Client: The target is a bacterial ArsR family DNA-binding transcriptional regulator.

Target sequence: MSTKRYRSERERAAVFAALGDETRLALLTKLASGRRYSIAELTEGTKLTRQAVTKHLRVLENVRVVHGRKEGRESLFEFDSRPVMEMREYLDKVSQQWDGALVRLKAFVEAG

Starting minibinder: SESEKEEKIRELREILREIYKSLKELQKAAKRKLKEFDEGGDIEGLLEAIFLAYKMEKLYEKAKELMEEVKEEESQ

A model of the two together, with the target as the first chain:
């Protein structure tokens, strides 16, 4: 029997919402390189403050997509792909719902 | 007036047509990114697909609100 841990629908919806932001997508794209980054490094080249970046990282940490660890005087953050990879199955469910929704919307706009 | 109601319904239906076109494009892009992940393990593709799917959900929520508004106008 597989011992894979499945997230509840509530937990998957939380991961979904956490990843539905352009800023957090950009941060994750950088982190997905596999390096560990400080807040200062993640803030470089952005128009955000370190405080704003920290708030985004906490959102991602709450859903376990990133992990922060104190290394000396700084916290370093790294990407954890596992919750993201688990979302692949969730997207199948969402895609099925979208097919039905788009059929209904198409019919609605074509009736007028 | 009936003329104002008919014009409002037409405008709402036009917005809904634009939303439909946008949702179709988002769905196509999301499926493409998922294919990149499924075929090559591209985690960035999966991240992008999740982001696009979330944007689709939010845009459809707006479409549902507008569809209800059209129904309300038609029932007056």
């Amino acid at each position: 029997m597989s011992t894979k841990r499945y997230r509840s629908e509530r937990e998957r919806a939380a991961v979904f919402a956490a990843l539905g932001d352009e800023t957090r997508l950009a941060l994750l794209t950088k982190l997905a390189s596999g390096r560990r980054y400080s807040i200062a490094e993640l803030t470089e080249g952005t128009k955000l403050t370190r405080q704003a970046v920290t708030k985004h990282l906490r959102v991602l940490e709450n859903v376990r997509v990133v992990h922060g660890r104190k290394e000396g005087r700084e916290s370093l953050f790294e990407f954890d792909s596992r919750p993201v990879m688990e979302m692949r199955e969730y997207l199948d469910k969402v895609s099925q719902q979208w097919d039905g929704a788009l059929v209904r919307l198409k019919a609605f706009v074509e009736a007028g | 007036s009936e003329s104002e109601k008919e014009e409002k319904i037409r405008e709402l239906r036009e917005i809904l047509r634009e939303i439909y076109k946008s949702l179709k494009e988002l769905q196509k892009a999301a499926k493409r990114k998922l294919k990149e992940f499924d075929e090559g393990g591209d985690i960035e593709g999966l991240l992008e697909a999740i982001f696009l799917a979330y944007k689709m959900e939010k845009l459809y929520e707006k479409a549902k609100e507008l569809m209800e508004e059209v129904k309300e106008e038609e029932s007056q």

Consultant: The structures here are modeled, so every effect on binding is a prediction rather than a measurement.

Client: What does L46F do in the binder's second helix?

Consultant: Predicted affinity stays about the same. Leu46 lies against the target's Val84, Met85 and Arg88. The larger phenylalanine trades Met85 for Met87 and Leu91, while binder Ile43 loses target Val84. The packing seems rearranged rather than improved, and the parent keeps leucine.

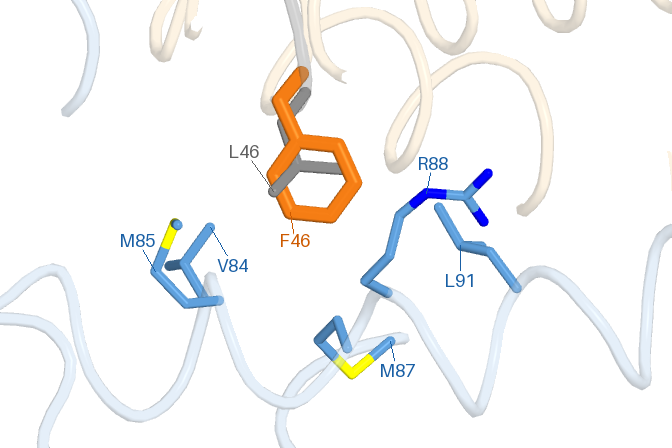
L46F beside target Val84, Met85, Met87, Arg88 and Leu91, with the old side chain gray, the new one orange and target residues blue. In every panel, a dashed line is a polar contact in that particular model; a bond that most other predictions lack is treated as absent in the text.

Client: And Q27N, in the first helix?

Consultant: The calculation shows no real preference. Gln27 hydrogen-bonds to the target's Asp99 and rests against Leu102. The shorter asparagine keeps only Leu102, which suggests that this hydrogen bond contributes little.

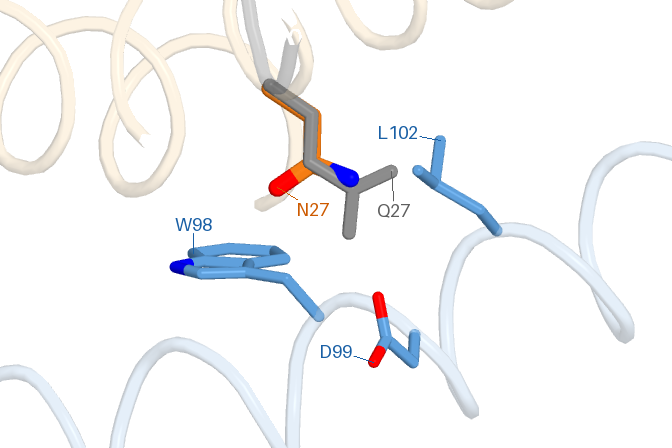
Q27N with target Trp98, Asp99 and Leu102.

Client: How does D38S fare?

Consultant: This mutant is predicted to bind about as well as the parent. Asp38, on the first helix, forms a salt bridge with the target's Arg88. Serine is uncharged, but its hydroxyl still hydrogen-bonds to that arginine. Elsewhere, binder Glu57 gains contact with target Phe16.

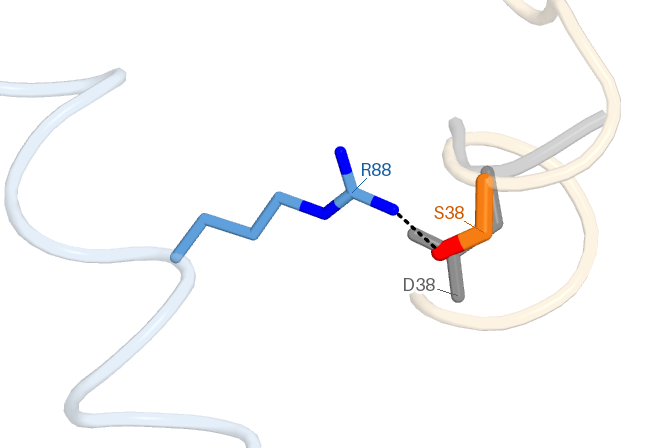
D38S with target Arg88.

Client: What about K31L?

Consultant: Predicted binding is essentially unchanged. Lys31, also on the first helix, only grazes the target's Ser95 and Asp99, and leucine just brushes Ser95. A hydrophobic side chain probably finds little to bury beside these polar residues.

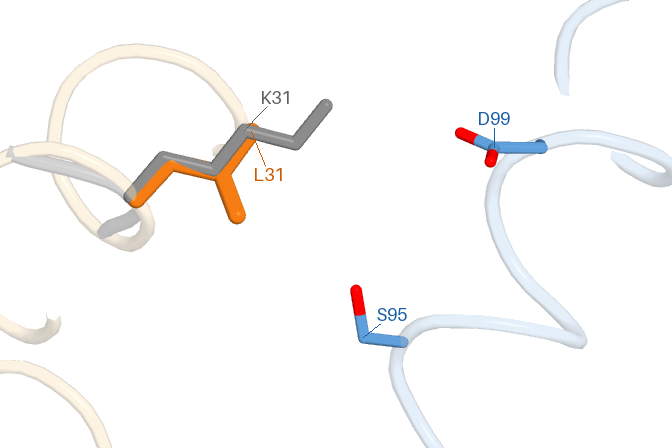
K31L with target Ser95 and Asp99.

Client: What happens with I50D, in the second helix?

Consultant: It comes out about level with the parent in the calculation. Ile50 sits among the target's Phe16, Leu19, Met87 and Leu91; aspartate retains only Phe16 and Leu91. Nearby packing shifts too: binder Leu46, for example, trades target Val84 for Met87. A charge in such greasy surroundings is normally costly, and the contacts don't explain why it is tolerated.

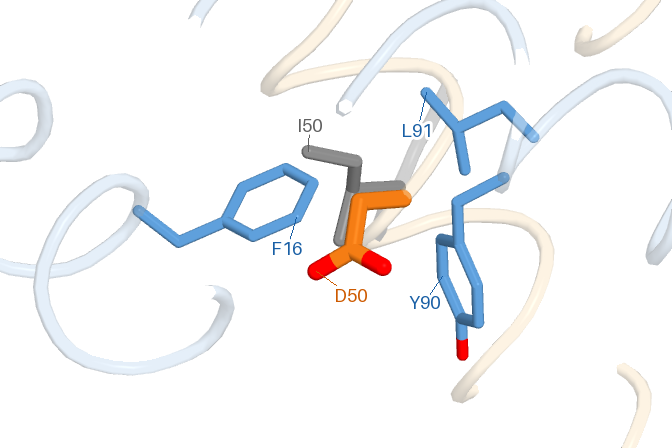
I50D with target Phe16, Tyr90 and Leu91, the old binder overlaid on the new pose.

Client: And F51R, next door?

Consultant: Predicted affinity hardly moves. Phe51 covers the target's Gly20, Asp21, Glu22 and Leu25. Arginine keeps all but Asp21, and binder Leu47 picks up target Leu25. Arginine's long stem may substitute for the ring, but no salt bridge appears despite the acidic neighbors.

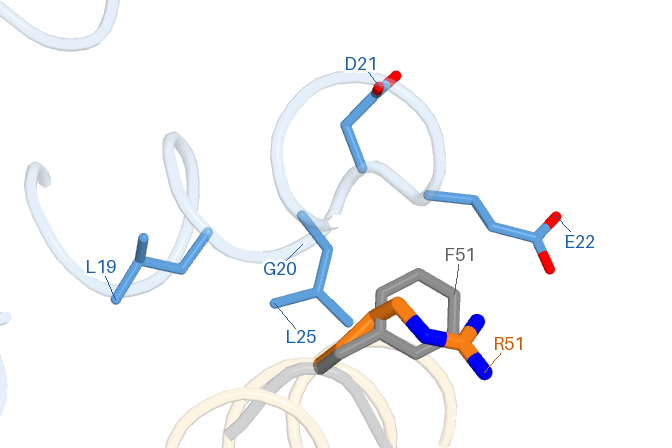
F51R with target Leu19, Gly20, Asp21, Glu22 and Leu25.

Client: Does R17K change anything?

Consultant: The calculation treats it as neutral. Arg17, on the first helix, scarcely reaches the target's Val109, whereas lysine settles against it. The charge is conserved, and the extra contact is apparently too minor to matter.

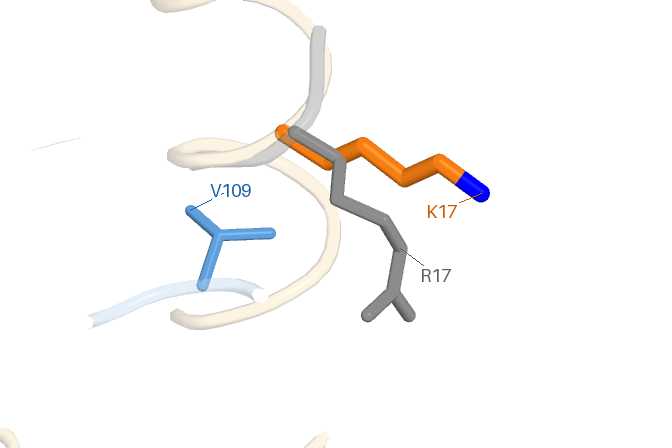
R17K with target Val109.

Client: How about E57Q, in the second helix?

Consultant: It is predicted to bind much like the parent. Glutamate and the similarly sized glutamine both lean on the target's Trp98, so the charge seems unimportant. None of the swaps so far is carried forward.

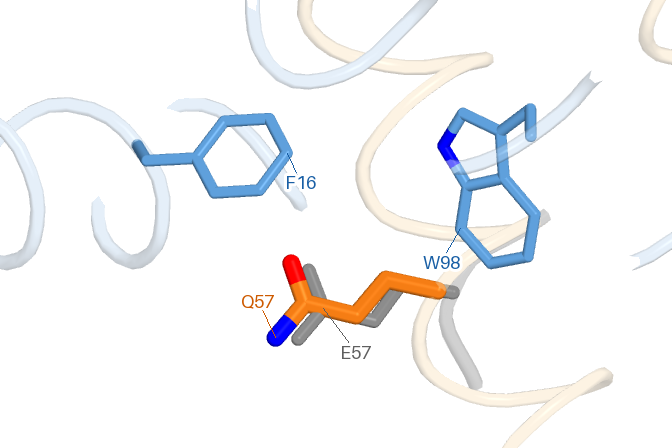
E57Q with target Phe16 and Trp98.

Client: What does R13Y do in the first helix?

Consultant: This mutant is predicted to bind better. Arg13 hydrogen-bonds to the backbone of the target's Phe108 and touches Gly112. Tyrosine gives up that bond but lies against Phe108, Val109 and Gly112. A broad ring plausibly suits this nonpolar end of the target helix better than a flexible, charged chain. The R13Y mutant becomes the parent.

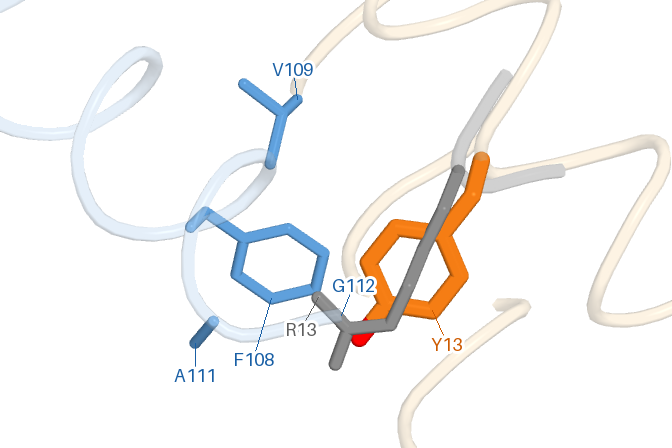
R13Y with target Phe108, Val109, Ala111 and Gly112.

Client: On that parent, what about Q27K?

Consultant: Predicted affinity is about the same. Lysine turns the hydrogen bond to the target's Asp99 into a salt bridge but loses Leu102. Together with the asparagine result, this suggests that the link to Asp99 is not decisive. Gln27 stays.

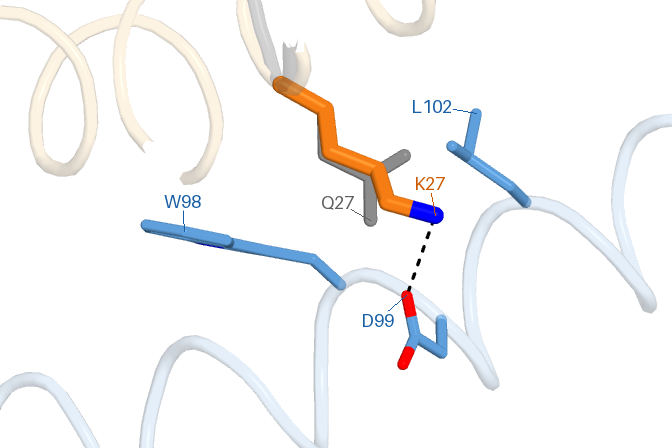
Q27K with target Trp98, Asp99 and Leu102.

Client: And E57A?

Consultant: It is neither favored nor disfavored by the calculation. In this parent, Glu57 only skims the target's Phe16, and alanine makes marginal contact with Phe16 and Trp98. With glutamine and alanine both tolerated, the position probably carries little of the interface.

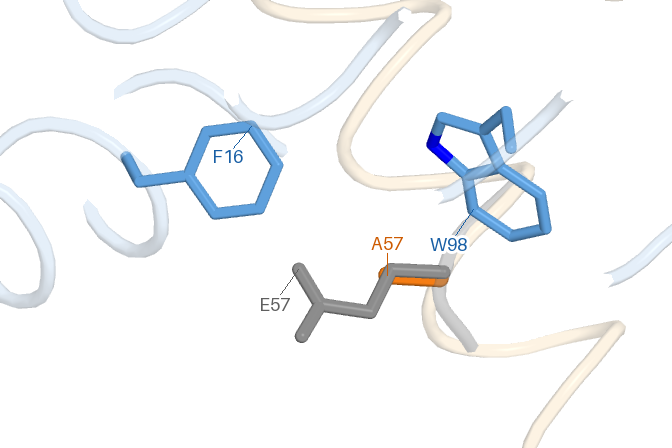
E57A with target Phe16 and Trp98.

Client: How does A63F fare in the second helix?

Consultant: Predicted affinity is lower. Ala63 sits against the target's Leu105, and phenylalanine also reaches Phe108 and Val109. Binder Leu23 and Tyr60 gain target Trp98 and Leu105 respectively, but binder Met67 loses target Leu105, and binder Lys71 loses target Phe108. The ring may be crowding a space its neighbors already serve. The parent keeps alanine.

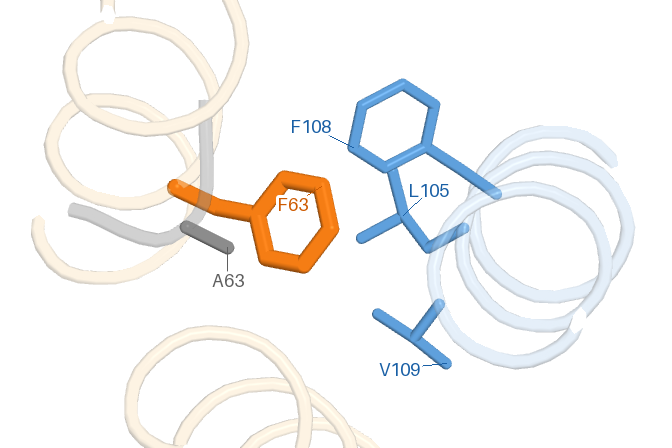
A63F with target Leu105, Phe108 and Val109.

Client: What happens with Y13F?

Consultant: Predicted binding stays roughly level. Phenylalanine covers the target's Phe108, Val109 and Gly112 just as tyrosine does, although binder Lys71 loses target Phe108. The earlier predicted gain therefore probably comes from the ring rather than the hydroxyl. Tyr13 remains.

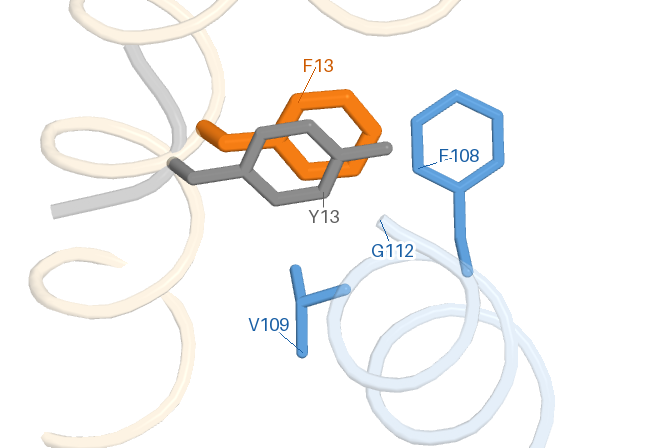
Y13F with target Phe108, Val109 and Gly112.

Client: And L47I, in the second helix?

Consultant: The calculation barely distinguishes them. Leu47 nestles against the target's Leu19, Leu28 and Val84, and isoleucine exchanges Leu19 for Phe79. This hydrophobic patch appears to accept either branching pattern.

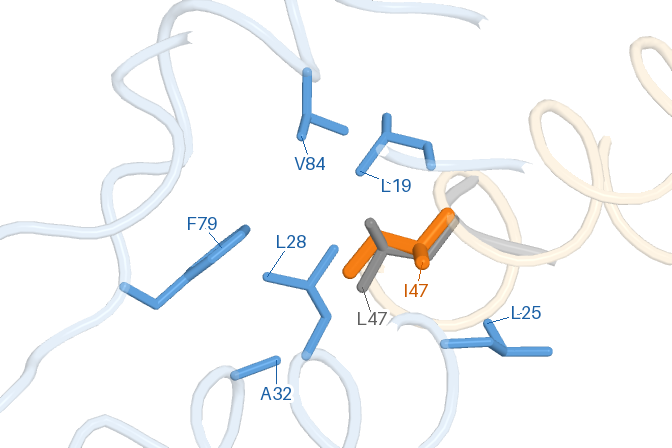
L47I with target Leu19, Leu25, Leu28, Ala32, Phe79 and Val84.

Client: What about D38N?

Consultant: There is no appreciable change in predicted affinity. Asparagine drops the salt bridge and hardly touches the target's Arg88, which also loses contact with binder Leu34. As with serine, the charge seems dispensable, perhaps because surface salt bridges compete with water. Asp38 stays.

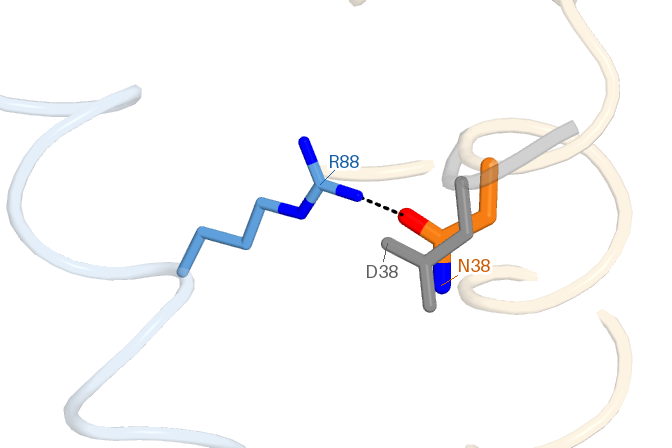
D38N with target Arg88.

Client: What does A53Y do in the second helix?

Consultant: It is favored by the calculation. Ala53 touches the target's Phe16, whereas tyrosine extends to Val94, Ser95 and Trp98 instead. Binder Leu23 gains target Trp98, binder Lys24 gains target Leu102, and binder Tyr60 moves from target Ala101 to Leu105. Binder Ala63 and Lys71 lose their contacts with the target. The ring likely fills space that alanine leaves empty, though the surrounding shifts may contribute. The parent now carries R13Y+A53Y.

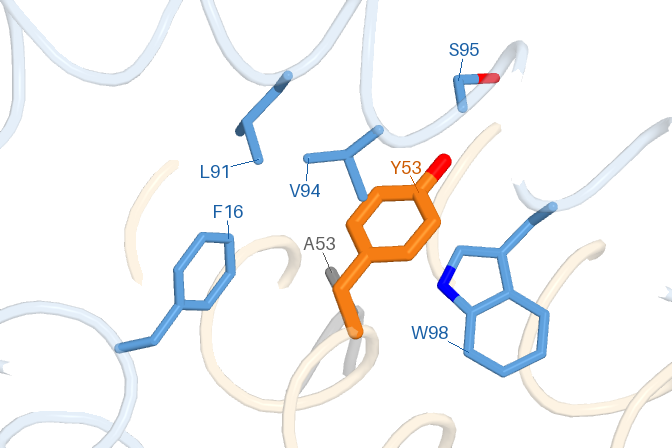
A53Y with target Phe16, Leu91, Val94, Ser95 and Trp98.

Client: And E44N, on the same helix?

Consultant: It is predicted to bind about equally well. Glu44 rests on the target's Thr29, while the shorter asparagine only grazes Thr29 and Ala32. That contact looks peripheral, and the swap is not kept.

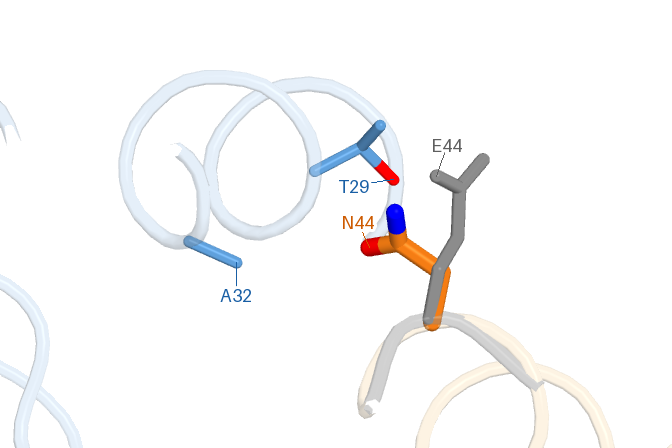
E44N with target Thr29 and Ala32.

Client: Which design comes out best overall?

Consultant: R13Y+A53Y, which is predicted to bind better than the starting design and has a confidently modeled interface.

Its sequence is: SESEKEEKIRELYEILREIYKSLKELQKAAKRKLKEFDEGGDIEGLLEAIFLYYKMEKLYEKAKELMEEVKEEESQ

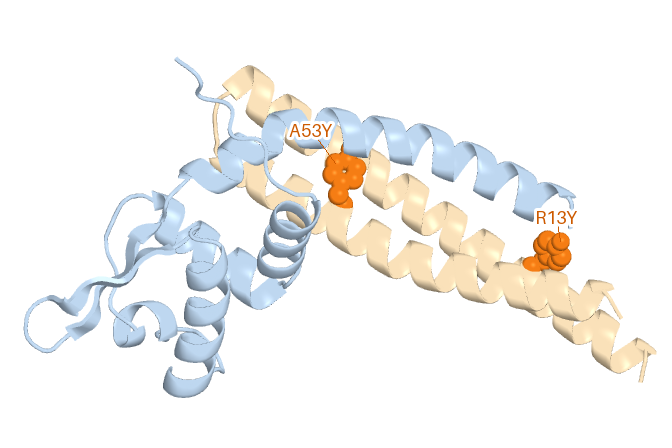
The whole final complex, with the target pale blue, the binder pale orange and the side chains that differ from the start as orange spheres.

Client: So what does this target want from a binder?

Consultant: The predictions favor broad, mostly nonpolar coverage of its helices, with rings where there is room. At binder position 13, that means tyrosine or phenylalanine over the target's Phe108, Val109 and Gly112. At position 53, it means tyrosine reaching the target's Val94, Ser95 and Trp98.

In the model, binder Leu16, Tyr20, Leu23, Met56, Tyr60, Met67 and Val70 line the target's stretch from Trp98 to Phe108. Binder Leu34, Phe37, Ile43, Leu46, Leu47 and Ile50 cover the patch around target Leu19, Val84, Met85 and Leu91, while binder Phe51 and Tyr54 flank target Gly20. Hydrophobic side chains fit these positions, although many are untested and positions 50 and 51 each tolerate a charge.

The swaps at binder positions 17, 27, 31, 38, 44 and 57 leave predicted affinity about level, so tuning these polar side chains appears to offer little. What to avoid is bulk where the fit seems already snug: at position 63 the predictions favor alanine over phenylalanine, even though the ring touches more of the target.